# Fitting an antibody Fv to a cellobiose-specific PTS IIB component

The surface covered by this binder was a patch of loops and neighboring helices, where methionines and a tyrosine lay among charged arginines. It belonged to the cellobiose-specific IIB component of a Bacillota phosphotransferase system (PTS). Every structure and outcome here reflected a computed view of the interface, and none came from a laboratory measurement.

The target sequence was: MKILLVCAAGMSTSLVAESMQDALSEAEKDWVISAEPSEQFHEVVSEYDVVLLGPQVRFKKDEFQEIAGVNIPVAVINTMDYGRCRGDHILQAAKELYKNKALGART

The starting Fv was: VH: QVQLVQSGPEVKKPGASVKVSCKASGYTFTDYDLSWVRQAPGQGLEWLGWISPKDGDTNYAQKFQGRVTMTTDTSTSTASMELRSLRSDDTAVYYCARDANVDDDDDDDDDDDDIAPWGQGTLVTVSS VL: DIQMTQSPVSLSASVGDRVTITCRASQSNVLPLNWYQQKPGRAPKLLIYYFDILPTGGPSRFSGRGSETEFSLTISSLQPEDFATYYCQQSNRYSSTFGQGTKLEIK

In silico complex, binder last:
């Protein structure tokens, strides 16, 4: 699975991405977790399976969901998990989001 | 609205223990960690630890390891902090504080700042 | 242990001034960082969370910046109600630490 983290410029998203990578199981070790600033979203989103928004860009959720289309779910990261870099919680939320959205998005 | 209401002031002698309570309302108690922070007169803020009400997990500042115990009672939505072996430099205002959540920072004119609520504080005085 | 060192310890300024308060962490790449404002006899109030996120309805004259170990709070045009003590706070999965505070006084 390929997960995109979208945050505002000037934020260190490497801590969240690193914490999520540390929570991957052996079966998930080849998954991709990448962080990009919101300005790059349109250019890169098609490469990913799930998009997670940092709290600073939470107001762009509907806009980014429209750009991503029906097959790539977009959600805001729980602020508490983001603030404490609970990568295991964030990763689990991404897995649930992809599972539920993919089922709802099938034609 | 989210509220954290703390127990009243305490006066203690050196060597005693104190228990400060914090009753939460207006949100799902088990969804947020609670921190305890103190402030001695004229001094800065000092974090004591936090507790997760979901599973009772705690993390304490090293300075307070062995002297502090934090607990929750989910049936009453109440967090408690006990500080043991009190000494005069434990005189402070003790605060409970819930974790911030931008999901509570909604799109209306929410002006109460309840995304990061603090209790009103509890003065604990330790005097010989 | 992560230590947070604020500077200056105190600052005198006039209404309308631009002021900057800095906070240095003893370790890099570990920290979501919050800023609090505290007035005498009151509990601290969250001013900025996770580096630079201003709560909805918060004064736009406050901004946070920084990365890794160096962080700052800037007030672009000081108002009478901004004379207070300011604290930075780091928080990670296991622990939290406050800076020692910066008292901002009227000149």
């Amino acid at each position: 699975m390929k997960i995109l983290l979208v945050c505002a410029a000037g934020m260190s998203t490497s801590l969240v991405a690193e914490s999520m990578q540390d929570a991957l199981s052996e079966a998930e070790k080849d998954w991709v977790i990448s962080a990009e600033p919101s300005e790059q979203f349109h250019e890169v989103v098609s490469e990913y399976d799930v998009v997670l928004l940092g709290p600073q860009v939470r107001f762009k959720k509907d806009e980014f969901q429209e750009i991503a289309g029906v097959n790539i779910p977009v959600a805001v990261i729980n602020t508490m998990d983001y603030g404490r870099c609970r990568g295991d919680h964030i990763l689990q939320a991404a897995k649930e989001l992809y599972k539920n959205k993919a089922l709802g998005a099938r034609t | 609205q989210v509220q954290l209401v703390q127990s009243g002031p305490e006066v203690k002698k050196p060597g005693a223990s104190v228990k400060v309570s914090c009753k939460a309302s207006g949100y799902t108690f088990t969804d947020y960690d609670l921190s305890w922070v103190r402030q001695a007169p004229g001094q800065g803020l000092e974090w004591l630890g936090w507790i997760s009400p979901k599973d009772g997990d705690t993390n304490y500042a090293q300075k307070f390891q062995g002297r502090v115990t934090m607990t929750t009672d989910t049936s009453t939505s109440t967090a408690s902090m006990e500080l043991r072996s009190l000494r005069s430099d434990d005189t402070a205002v003790y605060y409970c504080a819930r974790d911030a959540n931008v999901d509570d920072d909604d799109d209306d004119d929410d002006d109460d700042d309840d995304i990061a609520p603090w209790g009103q504080g509890t003065l604990v005085t330790v005097s010989s | 242990d992560i230590q947070m060192t604020q500077s200056p310890v105190s600052l005198s300024a006039s209404v309308g001034d631009r002021v900057t308060i800095t906070c240095r962490a003893s370790q890099s790449n570990v920290l979501p960082l919050n800023w609090y404002q505290q007035k005498p006899g009151r509990a601290p109030k969250l001013l900025i969370y996770y580096f630079d996120i201003l709560p909805t309805g918060g004064p736009s004259r406050f901004s946070g910046r920084g990365s890794e170990t160096e962080f700052s709070l800037t007030i672009s045009s000081l108002q009478p109600e901004d004379f207070a003590t300011y604290y930075c706070q780091q928080s990670n999965r296991y622990s939290s630490t406050f800076g020692q505070g910066t008292k901002l006084e009227i000149k």

HC and LC mark the binder's heavy and light chains, and residues without a chain label are the target's. Numbering runs sequentially along each chain, not by an antibody scheme. Each design was made from the best design so far, initially the starting Fv.

1. We began with HC Asp103Ser and LC Phe51Tyr/Ser91Gly/Tyr94Ile. The aspartate, in CDR-H3, grazed target Asn78 and Thr79, and the phenylalanine, in CDR-L2, rested on Met11. In CDR-L3, the serine brushed Gly83 and Arg84, while the tyrosine had no lasting partner. If the binder took on these edits, the prediction ran, its engagement would likely be impaired. No reliable pose emerged to explain why, and we kept the starting Fv.

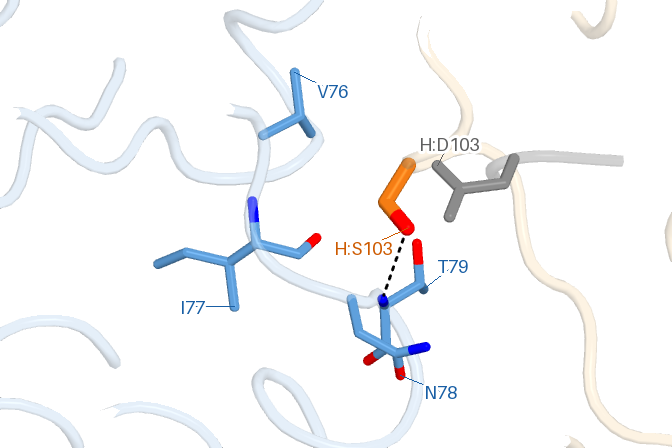
HC Asp103Ser is shown near target Asn78 and Thr79, with the old side chain gray, the new one orange and target residues blue. Each close-up shows one of several predicted models, with close polar atoms joined by dashes; the discussion ignores those that don't recur across predictions.

2. Next came HC Val102Tyr and LC Asn29Ile/Asn92Ser. The CDR-H3 valine lay against target Pro55, Arg58 and Thr79, with a backbone hydrogen bond to Thr79. The asparagines skimmed Leu15 and Arg84, respectively. Following these edits, predicted binding was essentially unaltered. The new side chains could not be placed with confidence, and the starting Fv remained the best design so far.

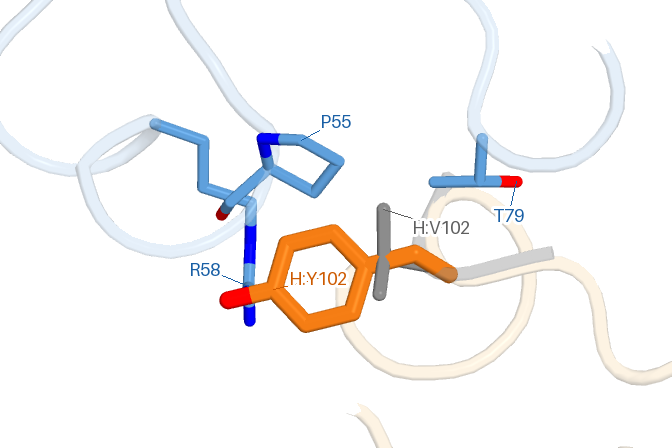
HC Val102Tyr is shown with target Pro55, Arg58 and Thr79.

3. The binder was changed by HC Tyr32Leu and LC Tyr50Asp/Phe51Ser. HC Tyr32 had leaned on target Met80, LC Tyr50 on Met11, Tyr82 and Gly83, and LC Phe51 on Met11. What followed for modelled binding was impairment, so the edits were dropped. The pose was uncertain, but aromatic rings pack well against methionine, and removing them together may have cost nonpolar contact.

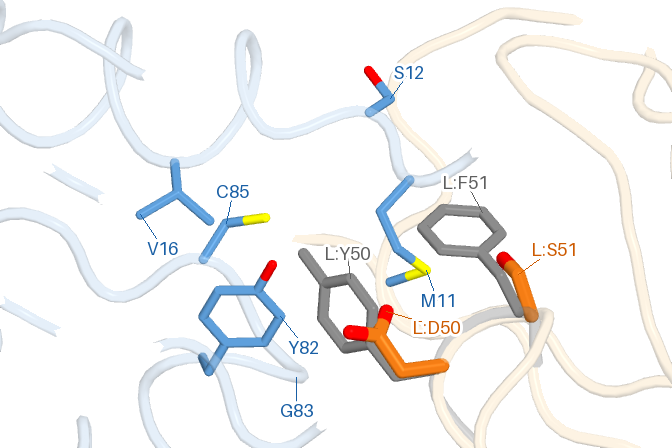
LC Tyr50Asp/Phe51Ser is laid onto the earlier pose near target Met11, Tyr82 and Gly83.

4. This design carried HC Asp31Phe/Tyr32Gln/Asp33Glu and LC Asn29Asp. In CDR-H1, HC Asp31 grazed target Met80, HC Tyr32 packed against it, and HC Asp33 formed salt bridges with Arg84 and Arg86. LC Asn29 brushed Leu15. Modeling suggested that, upon these edits, the binder lost affinity. Without a dependable pose, no contact could account for the loss, and the starting Fv stayed.

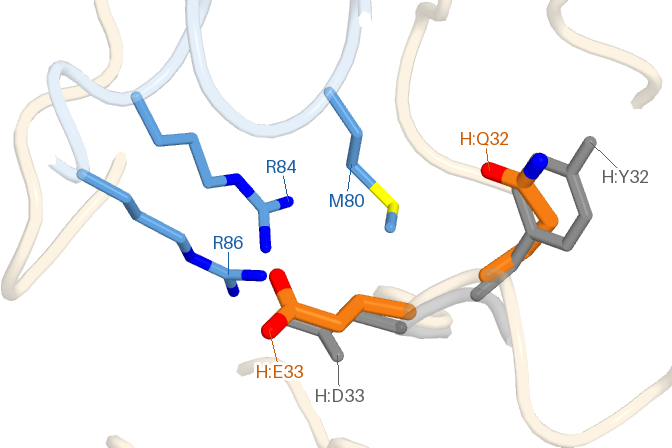
HC Tyr32Gln/Asp33Glu is laid onto the earlier pose beside target Met80, Arg84 and Arg86.

5. Then came LC Asp52Leu/Arg93Val. The aspartate sat against target Met11. The CDR-L3 arginine paired with Asp88 and made a backbone hydrogen bond with Arg84, though it also lay near the like-charged Arg86. The prediction flagged a possible affinity loss, and neither edit was kept. The pose was unresolved, but giving up the salt bridge may have outweighed any relief from repulsion.

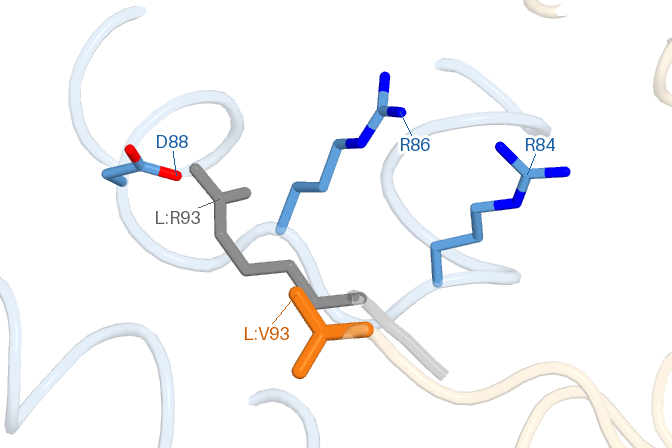
LC Arg93Val is laid onto the earlier pose with target Arg84, Arg86 and Asp88.

6. We turned to HC Asp99Glu and LC Pro32Ala. The CDR-H3 aspartate touched target Met80 and formed a salt bridge with Arg84, while the CDR-L1 proline rested on Gly83. If the binder took on this pair, its engagement was expected to be enhanced, and this became the best design so far. The glutamate kept both partners, the alanine had no steady contact, and the pose shifted. HC Asn101 gained a hydrogen bond to Asn78 and packing against Met80. HC Val102 left Pro55 but bonded backbone to backbone with Thr79, and LC Arg93 lost its bonds to Arg84 and Asp88. The longer acid, the loss of the rigid proline, or both may have let CDR-H3 settle more favorably.

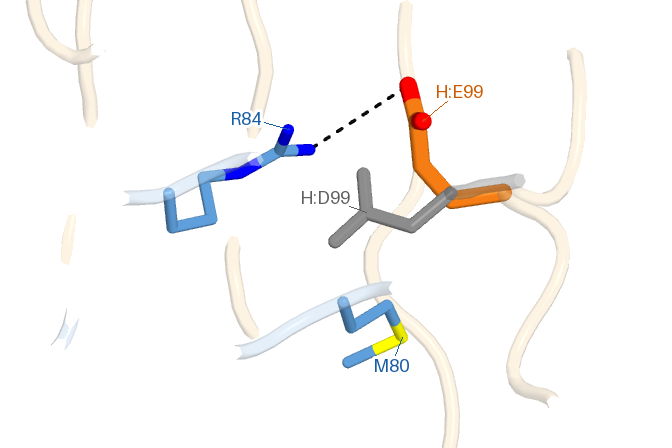
HC Asp99Glu is shown with target Met80 and Arg84.

7. On that background came HC Asn101Asp and LC Phe51Trp. The asparagine hydrogen-bonded to target Asn78 and lay against Met80, and the phenylalanine now rested on Gln56. Following these edits, predicted binding was sharply reduced, and both were discarded. No trustworthy pose remained. Aspartate lacks asparagine's side-chain hydrogen bond donor and added charge to an already acidic loop, while tryptophan may have been too bulky. Either could have been responsible.

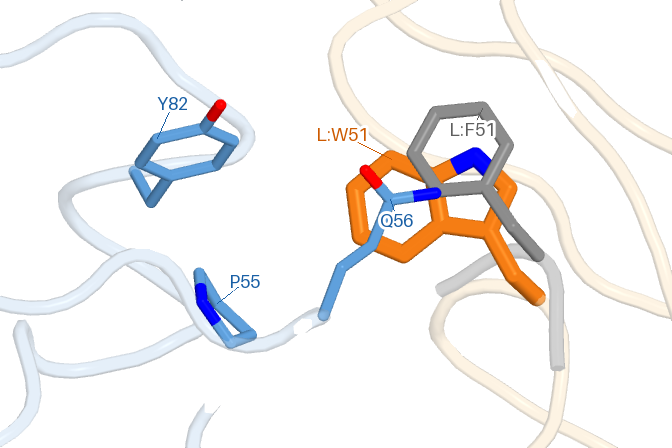
LC Phe51Trp is shown near target Pro55, Gln56 and Tyr82.

8. The binder was changed by LC Tyr49Val/Phe51Leu/Ile53Leu. The framework tyrosine had skimmed target Thr79, the phenylalanine had met Gln56, and the isoleucine had covered Pro55 and Gln56. What followed for computed binding was impairment, and the edits were set aside. The valine made no lasting contact, LC Leu51 lay on Met11, and LC Leu53 kept only Pro55. Despite new packing elsewhere, HC Val102 lost its backbone pairing with Thr79 and HC Asp104 its salt bridge with Lys61. Reshaping this light-chain patch may therefore have unsettled CDR-H3.

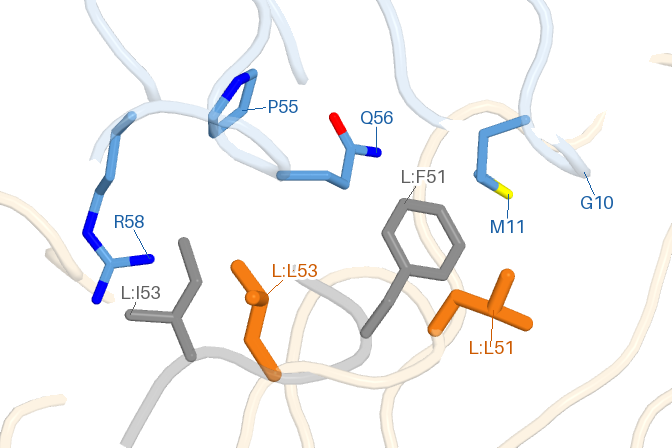
LC Phe51Leu/Ile53Leu is shown with target Met11, Pro55 and Gln56.

9. HC Ala100Tyr/Val102Asn/Asp106His fell entirely within CDR-H3. The alanine grazed target Thr79 and Met80, the valine held Thr79 through packing and backbone hydrogen bonds, and the aspartate's backbone bonded to Arg58. Modeling suggested that the binder lost affinity, so the best design so far stood. The tyrosine still only grazed, the asparagine kept the packing without the hydrogen bonds, and the histidine found no stable partner. HC Asp104 also lost Lys61. A looser hold along the loop seemed the likely cause.

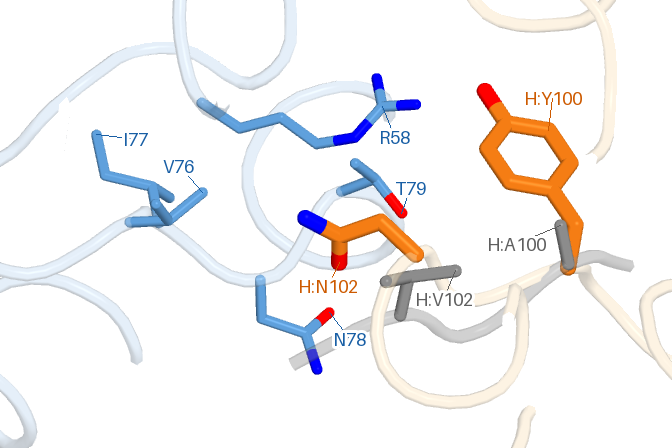
HC Ala100Tyr/Val102Asn is shown near target Arg58, Asn78 and Thr79.

10. The next design combined HC Ser52Asp/Val102Tyr with LC Ser91Thr/Asn92Ser. HC Ser52, in CDR-H2, brushed target Arg86, and the valine held Thr79. LC Ser91 had no steady partner, and the asparagine skimmed Gly83. The prediction flagged a possible affinity gain, making this the best design so far. The tyrosine kept the hold on Thr79 and added packing against Arg58. The aspartate lightly touched Arg86 and His89, as both new light-chain residues did Gly83. HC Asn101 exchanged its hydrogen bond to Asn78 for packing there and a bond to the Thr79 backbone. A ring against arginine plausibly helped, but the same tyrosine had brought no net gain in design 2, so the background or companion edits probably mattered.

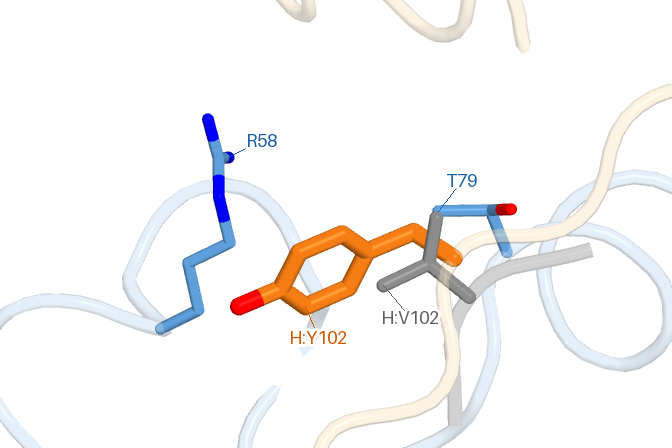
HC Val102Tyr is shown with target Arg58 and Thr79.

11. HC Glu99Asp/Tyr102Val and LC Thr91Ser/Ser92Asn restored the starting residues at those positions. The glutamate had packed and paired with target Arg84, the tyrosine had lain against Arg58 and Thr79, and the light-chain pair had brushed Gly83. If the binder took on these edits, its engagement was predicted to be greatly impaired, so none was retained. The aspartate kept the salt bridge and the valine the backbone bonds, but neither kept the packing, and the light-chain contacts stayed faint. HC Asn101 lost its hold on Asn78 and Thr79. This suggested that close packing mattered alongside the polar bonds.

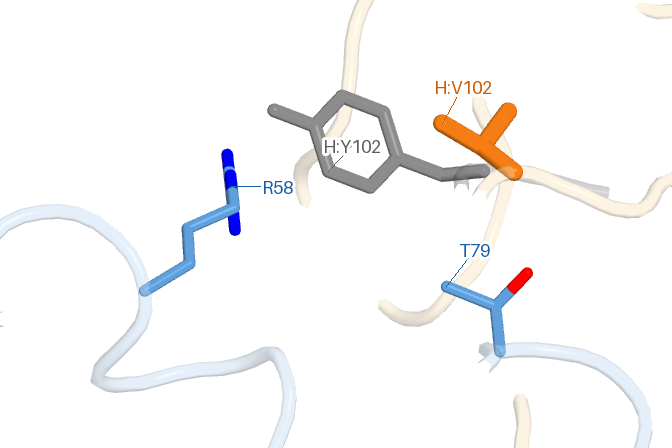
HC Tyr102Val is shown beside target Arg58 and Thr79.

12. We moved to HC Ser35Gly and LC Asn29Leu/Leu31Phe/Tyr50Met. The serine grazed target Arg84, the asparagine had no regular contact, and the leucine rested on Gly83. The tyrosine spread across Pro55, Gln56, Thr79 and Tyr82. Following these edits, modelled binding was reduced, and they were left behind. HC Gly35 and LC Leu29 had no steady partners. LC Phe31 met Gln56 instead of Gly83, and LC Met50 kept all the tyrosine's partners except Gln56. New packing by LC Val30 and HC Tyr102 apparently did not compensate, perhaps because flexible methionine filled the site less well than a flat ring.

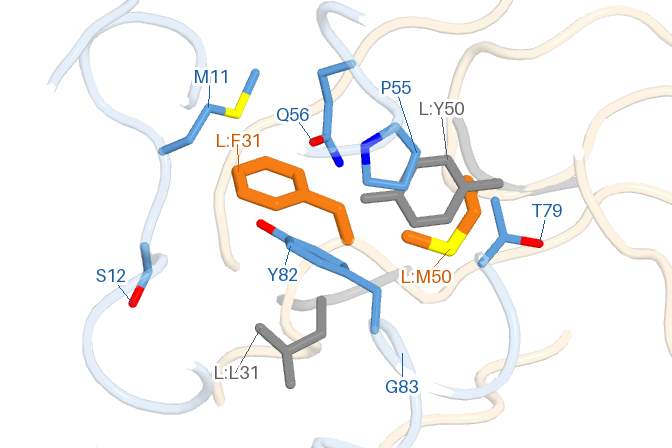
LC Leu31Phe/Tyr50Met is shown with target Pro55, Gln56, Thr79, Tyr82 and Gly83.

13. The binder was changed by HC Asp103Ser and LC Phe51Ser, where the old side chains had packed against target Asn78 and Gln56, respectively. What followed for predicted binding was impairment, and the pair was not adopted. Each serine only grazed the former partner. HC Glu99 lost its packing against Arg84, although HC Asp52 gained a salt bridge with Arg86. The smaller side chains may have left gaps, but their separate effects could not be told apart.

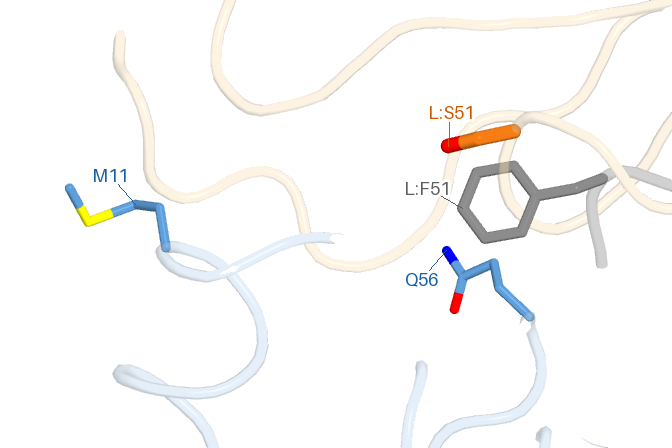
LC Phe51Ser is shown near target Met11 and Gln56.

14. Then came HC Leu34Ile and LC Phe51Tyr. The CDR-H1 leucine made no consistent target contact, and the phenylalanine lay against Gln56. Modeling suggested that the binder retained about the same affinity, leaving the best design so far in place. The isoleucine likewise had no partner, and the tyrosine still covered Gln56, so a ring of similar size seemed an acceptable substitute.

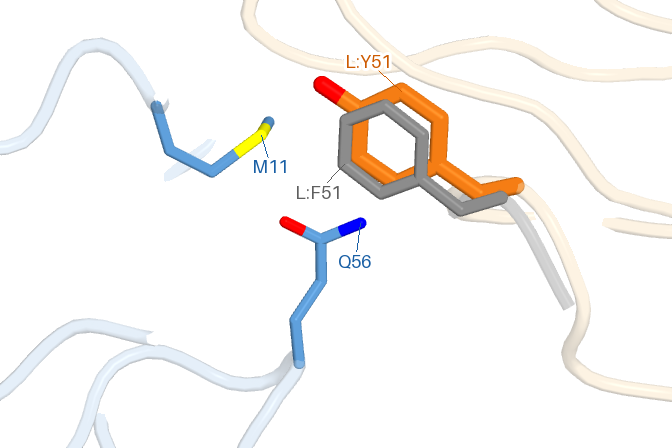
LC Phe51Tyr is shown near target Met11 and Gln56.

15. HC Asp31Lys/Asp57Ala/Asp103Ser removed an acid from each heavy-chain CDR. HC Asp31 had brushed target Met80, HC Asp57 had lacked a steady partner, and HC Asp103 had packed against Asn78. The prediction flagged a possible affinity gain, and this became the best design so far. The new residues only skimmed Met80, Arg86 and Asn78, respectively. Arg86, however, exchanged its salt bridge with HC Asp33 for bridges with HC Asp52 and HC Asp55, although the latter came near the like-charged Asp88. Trimming surplus negative charge may have helped the remaining acids pair up, but no single edit could be credited.

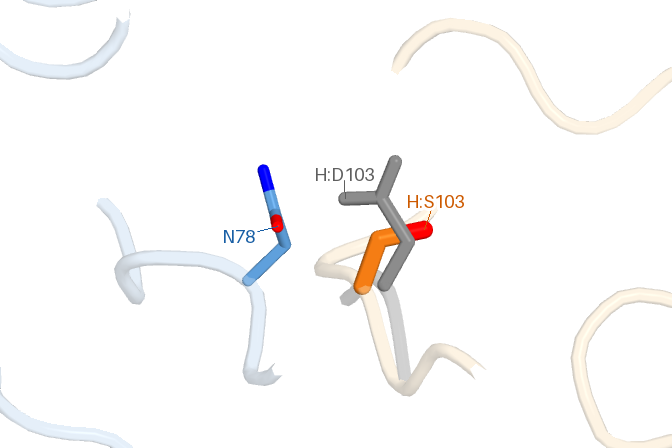
HC Asp103Ser is shown beside target Asn78.

16. This design carried HC Asp52Ser/Glu99Asp/Tyr102Asp and LC Thr91Ser. HC Asp52 paired with target Arg86, while HC Glu99 paired with Arg84 and packed against it and Met80. The tyrosine held Arg58 and Thr79, and the threonine brushed Gly83 and Arg84. If the binder took on these edits, its engagement was expected to be impaired, and they were rejected. Both serines made only faint contact, HC Asp99 kept just the salt bridge, and HC Asp102 scarcely reached Thr79. HC Asn101 traded its hydrogen bonds with Thr79 for one with Asn78. Weaker holds on Thr79 and the arginines probably contributed together.

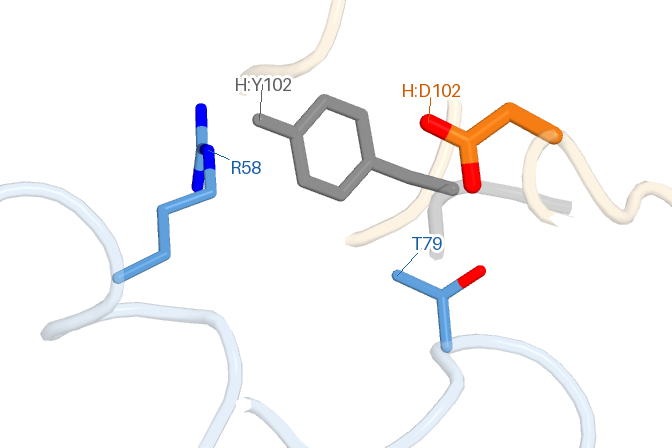
HC Tyr102Asp is shown with target Arg58 and Thr79.

Design 15 was the best overall, with predicted binding far better than that of the starting Fv, although its modelled interface was only moderately certain. It carried HC Asp31Lys/Ser52Asp/Asp57Ala/Asp99Glu/Val102Tyr/Asp103Ser and LC Pro32Ala/Ser91Thr/Asn92Ser.

Its sequence was: VH: QVQLVQSGPEVKKPGASVKVSCKASGYTFTKYDLSWVRQAPGQGLEWLGWIDPKDGATNYAQKFQGRVTMTTDTSTSTASMELRSLRSDDTAVYYCAREANYSDDDDDDDDDDDIAPWGQGTLVTVSS VL: DIQMTQSPVSLSASVGDRVTITCRASQSNVLALNWYQQKPGRAPKLLIYYFDILPTGGPSRFSGRGSETEFSLTISSLQPEDFATYYCQQTSRYSSTFGQGTKLEIK

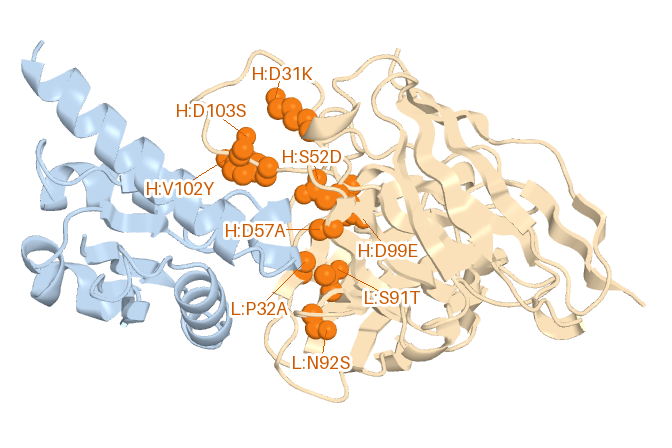
The whole final complex is shown with the target pale blue, the binder pale orange and side chains that differ from the start as orange spheres.

So what did this target want? Because edits always came in groups, each preference remained an inference. The predictions favored acids placed directly against its positive residues: HC Glu99 and HC Asp33 at Arg84, HC Asp52 and HC Asp55 at Arg86, and HC Asp104 at Lys61. Along Asn78 to Met80, they favored a neutral amide, HC Asn101, beside HC Tyr102, which bonded to Thr79 through its backbone and packed against Arg58. Over Met11, Pro55, Gln56 and Tyr82, they favored aromatic cover from LC Tyr50 and a phenylalanine or tyrosine at LC position 51. They disfavored designs that shortened HC Glu99, put aspartate at HC position 101 or 102, removed those light-chain rings, or placed tryptophan at LC position 51.